# Fitting a minibinder to a LuxR-related regulator

A tyrosine, flanked in its loop by a lysine and a methionine, marked the site studied here. The target was a LuxR C-terminal-related transcriptional regulator from Lysobacter, possibly just one domain of it, and the binder had 94 residues. All structures and binding effects were computed, not measured.

Target sequence: MKYVVADDHLSSVLMVTKLLQDRMDVREEAISSAKDSEALFEVLDGVADGPVVVILDLVMPGKLKRLPLLRAVLDHAADIRVVAYSGSDSALLAEAVLDAGAFSYVSKGSSRSVLLEAIKSATQRNKYMDPQVDVQKNQGHPWRDLTPREASVIIMLCKGESVSSVAEALGITNKTVSSHKVRALQKLDLPESAGLTSYLINSGLTYLLDD

Starting binder: GISDDDLEVGPVHRPDKDTVQGSVSLENVPRDDDSPAVKVEITVTNPDTGETVSKVVRIGPTSRIAFAKLHLPSDNPDVEFRASARIVAIDANQ

The predicted pose of the binder on its target:
């Protein structure tokens, strides 16, 4: 088993490396690190065909952040298992990270034993959610009732795109974009005049606005 | 359609002596714009006492996994809880 610690903070890299060595008896030559997304993909090229556990800071420097970064890492090779290691407390982000294919989500505010359990779970091909992340709040959250098209429409409108620009990007008509918007607003219990960006901020959904 | 055979139940984790965390996921089921929401009852049993607790969780149209925290205390630090799951509802865009 190979391990990659992807984090731009040296203290995080040292802590995770020490945790792997001291608590899991991982040899130094099985541990690599990367401080940005470009370095990460170079390291991943070097670990080739074996199973790899990546302890991934979702917001380290580079072109990609959070979910786009995670997707790119998972798509890089066949047996990459991601333990997301995030400073965010958003339970919706945490669930979205697992839905996107990460094995685990761990808050950087949680104890080292939580991170250790997440890493061990990934080595056994098991999913793990940091118990301090309150995913039960998500069960009733109306954002979870949106279809992918409805969510995409709302996100693109929040980024300032016109109905016509959204329609062109999604390969649908302006009328269909407006229909998706209306259905989304109804599910979110919002009027057509609603400040959608304010809704995303107040709901902990601003991670959806990453490129 | 979607049936109980499409469910995979994850291992039970113990964040503390009073709490268990279970998970359930959909396997081998496409998730796209037409995918329904799935309500799943996850059940956890303490094999030492037979005590059983359940919670209904929702796997949304874009999702494959849901987690549940349940109150199920045990004084045995080595207890191996059993978990199971069943579908209780399948709803389009609910």
């Amino acid at each position: 088993m190979k391990y990659v610690v992807a984090d731009d903070h040296l203290s995080s890299v040292l802590m995770v490396t020490k945790l792997l060595q001291d608590r899991m008896d991982v040899r130094e030559e099985a541990i690599s690190s990367a401080k940005d997304s470009e370095a990460l993909f170079e390291v991943l090229d070097g670990v080739a065909d074996g199973p790899v556990v990546v302890i991934l800071d979702l917001v380290m420097p580079g072109k990609l952040k959070r979910l786009p970064l995670l997707r790119a890492v998972l798509d890089h090779a066949a047996d990459i298992r991601v333990v997301a290691y995030s400073g965010s407390d958003s339970a919706l982000l945490a669930e979205a990270v697992l839905d996107a294919g990460a094995f685990s989500y761990v808050s950087k505010g949680s104890s080292r034993s939580v991170l250790l359990e997440a890493i061990k779970s990934a080595t056994q091909r098991n999913k793990y959610m940091d118990p301090q992340v309150d995913v039960q709040k998500n069960q009733g959250h109306p954002w979870r009732d949106l279809t992918p098209r409805e969510a995409s429409v709302i996100i693109m409108l929040c980024k300032g795109e016109s109905v016509s620009s959204v329609a062109e990007a999604l390969g649908i008509t302006n009328k269909t974009v407006s229909s998706h918007k209306v259905r989304a607003l109804q599910k979110l219990d919002l009027p057509e005049s609603a400040g959608l960006t304010s809704y995303l901020i107040n709901s902990g959904l601003t991670y959806l606005l990453d490129d | 359609g979607i049936s109980d055979d499409d469910l995979e139940v994850g291992p039970v984790h113990r964040p503390d002596k009073d709490t268990v965390q279970g998970s359930v996921s959909l396997e081998n089921v496409p998730r796209d714009d037409d995918s329904p929401a799935v309500k799943v009852e996850i059940t956890v049993t303490n094999p030492d006492t037979g005590e059983t607790v359940s919670k209904v969780v929702r796997i949304g149209p874009t999702s494959r996994i849901a987690f549940a925290k349940l109150h199920l205390p045990s004084d045995n630090p080595d207890v191996e809880f059993r978990a199971s799951a069943r579908i209780v509802a399948i709803d389009a865009n609910q």

The binder's strands initially lay against target residues K127, Y128, M129 and P131, while one of its loops reached the target's helical D99. Each edit below changed the binder and was made on the best design so far.

## Design 1: F67V

F67V was flagged as probably far looser than the starting design. The phenylalanine, in strand 6, had rested against target L98, Y128 and M129, with its backbone hydrogen-bonded to Q136. With valine, the binder could not be placed reliably, perhaps because so short a side chain could not span that patch.

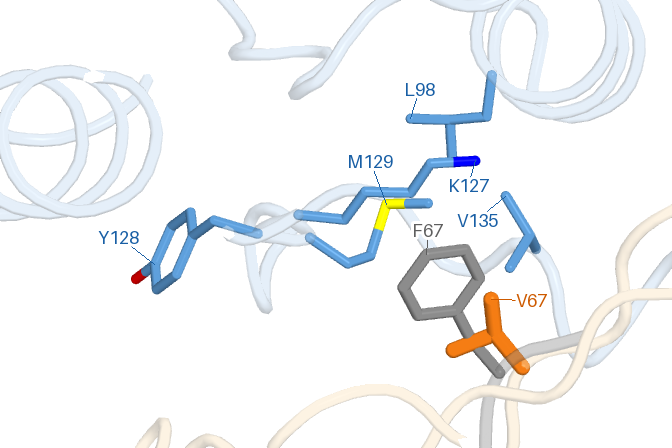
F67V, with the old side chain in gray, the new one in orange, and target L98, K127, Y128, M129 and V135 in blue. Each close-up shows one of several predicted models, with close polar atoms joined by dashes; the text follows the consensus of the predictions, so the two can differ.

## Design 2: Q21I

After Q21I, predicted affinity was much lower. In strand 3, the glutamine had touched target M129 and hydrogen-bonded to its backbone. Isoleucine has no polar group to make that bond, which may explain why no dependable complex emerged.

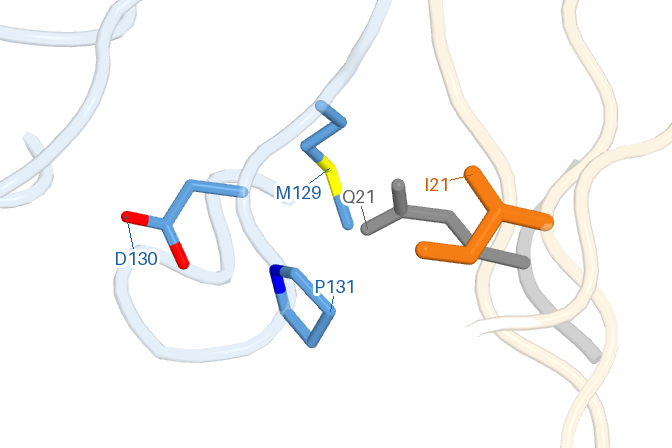
Q21I beside target M129, D130 and P131.

## Design 3: F67L

The F67L form performed far worse in prediction than the starting design, and its placement was uncertain. Leucine is hydrophobic and longer than valine, so the patch at target L98, Y128 and M129 seemed to need a flat ring as well as a nonpolar surface.

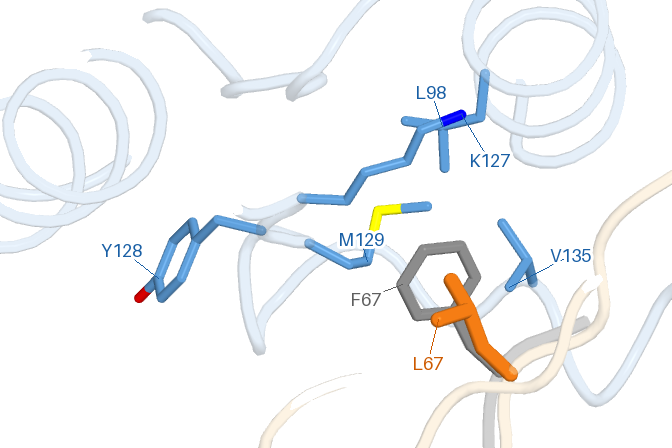
F67L among target L98, K127, Y128, M129 and V135.

## Design 4: F67Y

Computed binding after F67Y was much weaker, again without a reliable arrangement. Tyrosine kept the ring but added a hydroxyl, which may have been too bulky or too polar for the space phenylalanine had filled.

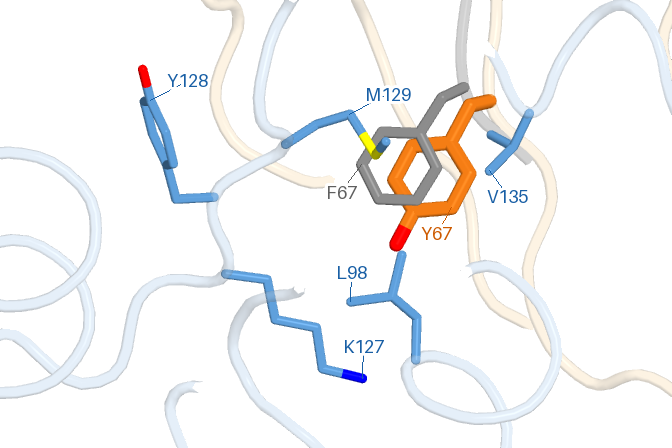
F67Y with target L98, K127, Y128, M129 and V135.

## Design 5: K55E

The K55E variant was predicted to bind about as well as the starting design. In strand 5, lysine had only grazed target Q136. Glutamate hydrogen-bonded to it, as did the backbone of binder K69, but these bonds brought no clear benefit and the edit was not kept.

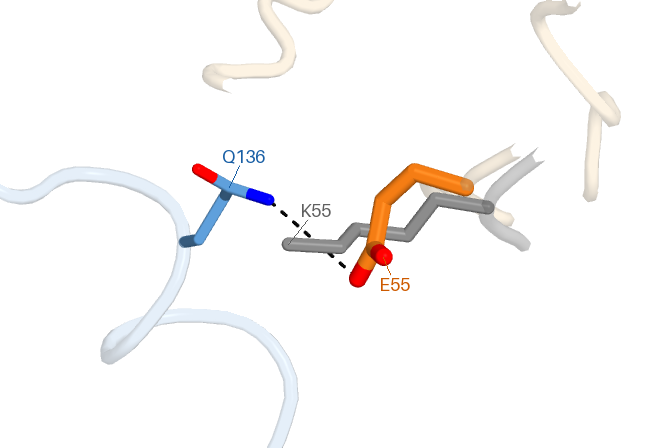
K55E next to target Q136.

## Design 6: F67Y and N93D

The model suggested that F67Y with N93D left affinity far lower than before. Binder N93, in a loop, had only brushed target T147 and K187, and the new complex was too uncertain to interpret. F67Y had done similar damage alone, so aspartate offered no evident rescue.

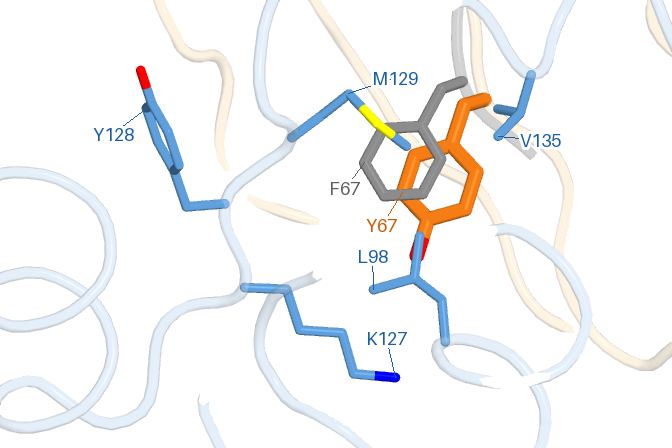
F67Y, one of the paired edits, near target L98, K127, Y128, M129 and V135.

## Design 7: K55R

K55R was flagged as probably tighter than the starting design. Where lysine had made glancing contact, arginine both hydrogen-bonded to target Q136 and lay against it. Its broad guanidinium group plausibly supplied contact that glutamate had lacked. This became the best design so far.

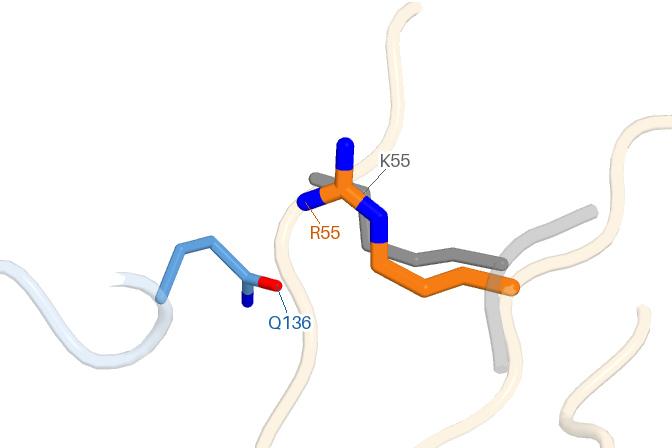
K55R beside target Q136.

## Design 8: Q21M and R58Q

After Q21M and R58Q, expected affinity was far lower, and no trustworthy pose was found. Methionine could not reproduce glutamine's bond to the target M129 backbone. In strand 5, R58 had formed a salt bridge with target D145 and hydrogen bonds with Q139 and R144, and neutral glutamine could not keep the salt bridge. Either edit could have been responsible.

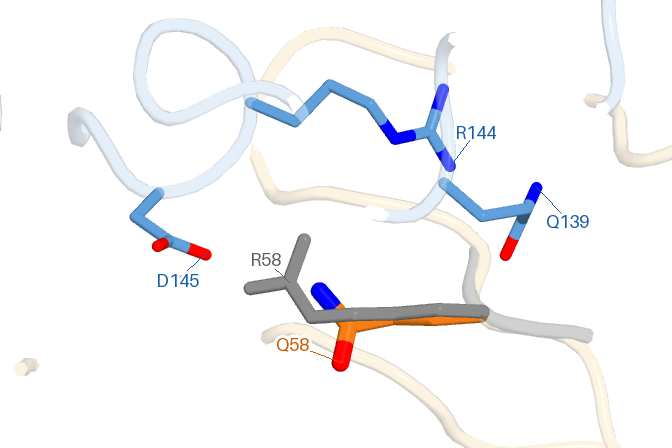
R58Q with target Q139, R144 and D145.

## Design 9: A68P

The A68P form performed far worse in prediction than the best design so far and could not be positioned with confidence. Alanine had scarcely met target V135 and Q136. Proline lacks a backbone NH and fits strands poorly, so it may have distorted strand 6 right beside binder F67.

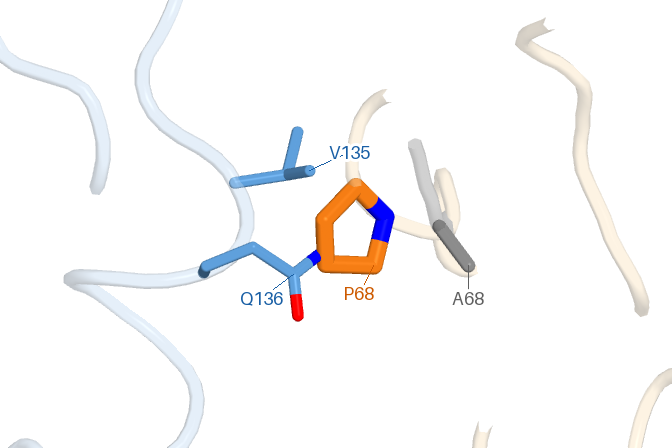
A68P laid onto the earlier design's pose, near target V135 and Q136.

## Design 10: R55D

Predicted binding after R55D was weaker. Aspartate still hydrogen-bonded to target Q136 but no longer lay against it, and binder D33 and N93 lost contact with target R149 and T147, respectively. As with glutamate, a hydrogen bond alone seemed insufficient to match arginine.

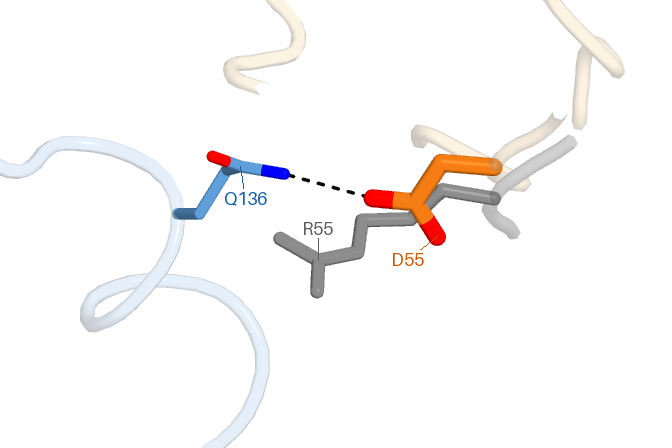
R55D next to target Q136.

## Design 11: G60Q

The G60Q variant probably bound the target less well. The loop glycine had hardly reached target R144, whereas glutamine pressed against it and made a hydrogen bond. However, binder R58 lost its bond to the R144 backbone, and binder D33 traded its salt bridge with R149 for contact with P148. The losses apparently outweighed the gains.

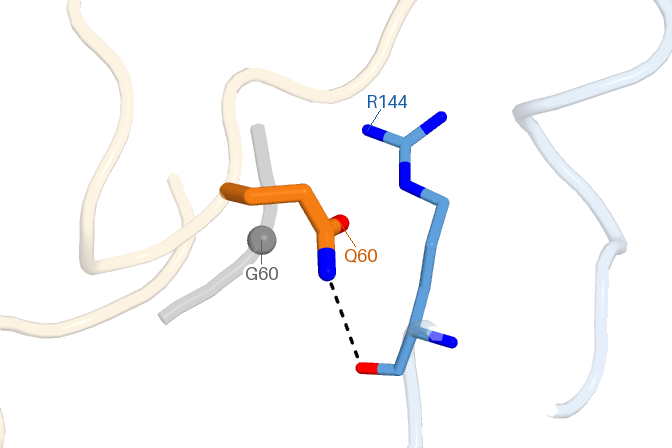
G60Q beside target R144.

## Design 12: P61A and A68H

The model suggested that P61A with A68H left affinity much lower, with no convincing complex. Loop residue P61 had lightly touched target R144, L146 and P148, and A68 had skimmed V135 and Q136. Alanine may have loosened the loop, or histidine crowded the interface, but the effects could not be separated.

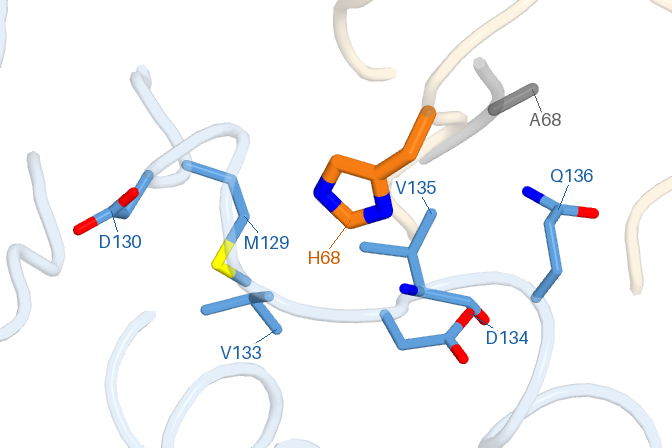
A68H laid onto the earlier design's pose, among target M129, D130, V133, D134, V135 and Q136.

## Design 13: P15N

P15N was flagged as probably tighter than the best design so far. In strand 2, asparagine sat against target P131 as proline had, while binder K69 lost its bond to the P131 backbone. These contacts did not explain the gain, although removing proline may have relaxed the strand. P15N was carried forward with K55R.

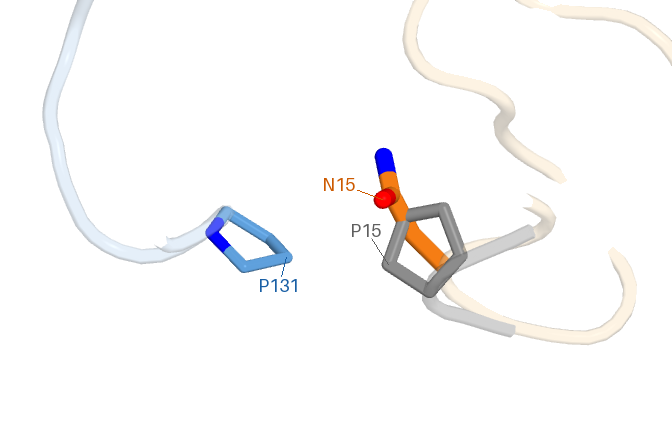
P15N next to target P131.

## Design 14: D32E

After D32E, computed affinity was about the same. The loop aspartate had made no lasting target contact, and the longer glutamate just reached P148. Binder N93 also gained a hydrogen bond to target K187. These peripheral additions seemed to matter little, and the edit was dropped.

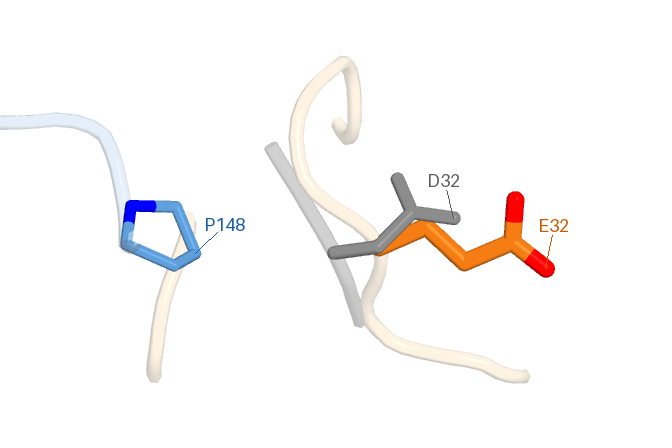
D32E near target P148.

## Design 15: S25E and S35A

The form with S25E and S35A performed better in prediction than the best design so far. Neither serine had steadily engaged the target. In strand 3, E25 now formed a salt bridge with target K127, while A35, in a loop, stayed uninvolved.

The binder also shifted. Its Q21 gained contact with target Y128, V57 took over from R55 against Q136, and the R58 backbone switched its hydrogen bond from Q139 to Q136. The salt bridge was a plausible cause of the gain, but neither edit was tested alone. Both were kept.

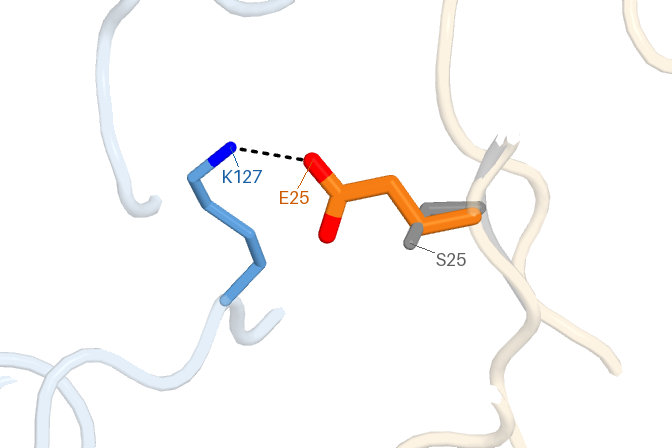
S25E beside target K127, with the old binder laid onto the new pose.

## Design 16: S23N and L72V

Expected binding after S23N and L72V was essentially unchanged. Neither original residue had held a target contact. N23, in strand 3, merely grazed target K127, and loop residue V72 remained clear. As the pose shifted, binder R55 regained Q136 while V57 and R58 lost it, among other exchanges that apparently balanced. Neither edit was retained.

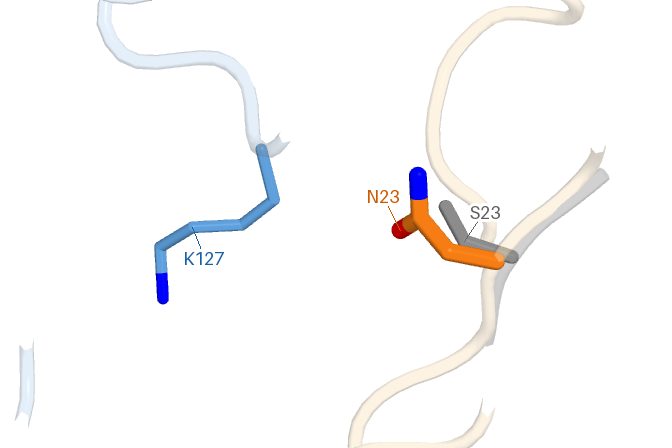
S23N near target K127, with the old binder laid onto the new pose.

## Design 17: G60A

The G60A variant was predicted to bind about equally well. Alanine met target R144, which glycine no longer steadily touched. The binder moved, restoring the salt bridge from its D33 to target R149. Binder H13 traded target E117 for the K127 backbone, and Q21 left Y128. As with glutamine, reaching R144 came with losses elsewhere, and glycine stayed.

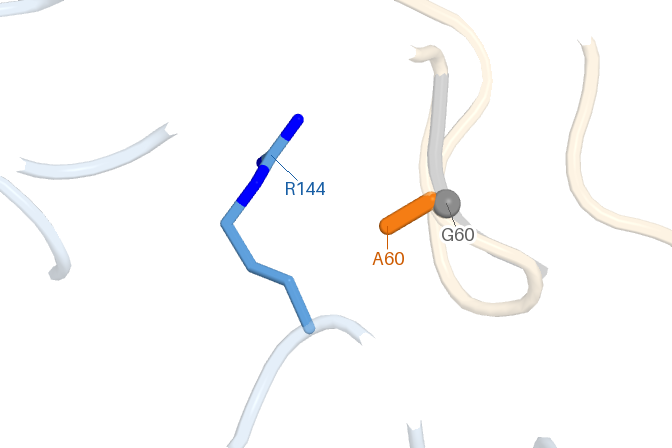
G60A next to target R144, with the old binder laid onto the new pose.

## Design 18: Q21L

The model suggested that Q21L left affinity far lower than before, and the pose became unreliable. Glutamine had contacted target Y128 and M129 and bonded to the M129 backbone. Like isoleucine and methionine, leucine lacked the amide, supporting the inference that this hydrogen bond mattered.

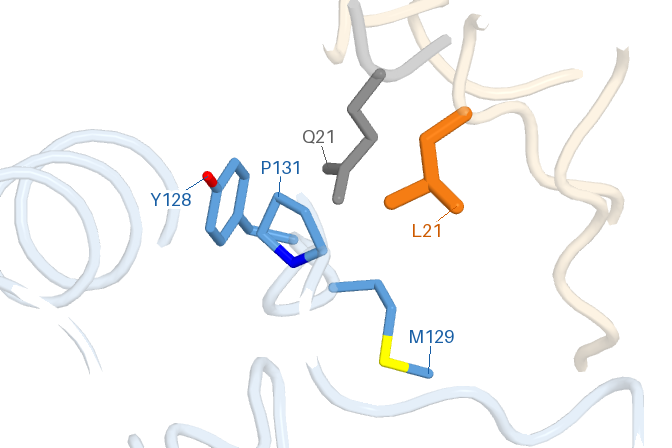
Q21L among target Y128, M129 and P131.

## What the predictions favored

Design 15, carrying P15N, S25E, S35A and K55R, was the best overall. It was predicted to bind far better than the start, with a confidently modelled interface.

Final binder: GISDDDLEVGPVHRNDKDTVQGSVELENVPRDDDAPAVKVEITVTNPDTGETVSRVVRIGPTSRIAFAKLHLPSDNPDVEFRASARIVAIDANQ

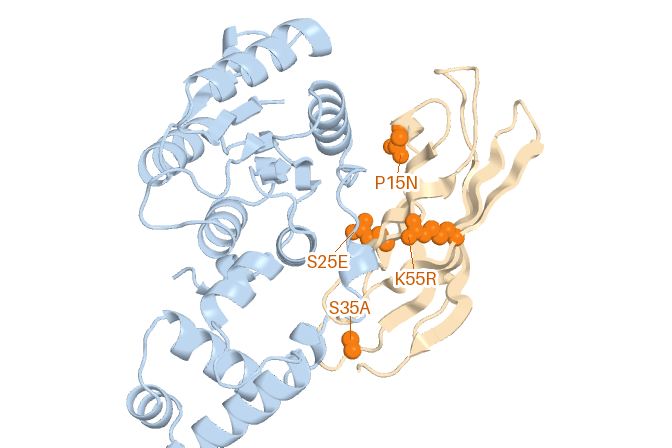
The final complex, with the target in pale blue, the binder in pale orange, and side chains that differ from the start as orange spheres.

The predictions favored two anchors on the binder: phenylalanine at 67, against target L98, K127, Y128 and M129, and glutamine at 21, bonded to the M129 backbone. Around them, they favored asparagine over proline at 15 and, less certainly, an acidic residue at 25 facing K127. Arginine did best at 55, although its Q136 contact was absent from the final pose.

Binder H13 against target E117 and Y128, V57 and R58 at Q136, and the T62 and S63 hydrogen bonds to D99 also supported the interface, but were not tested individually. The changes to avoid, by these predictions, were smaller aliphatic residues or tyrosine at 67, nonpolar residues at 21, proline at 68, aspartate at 55 and glutamine at 60.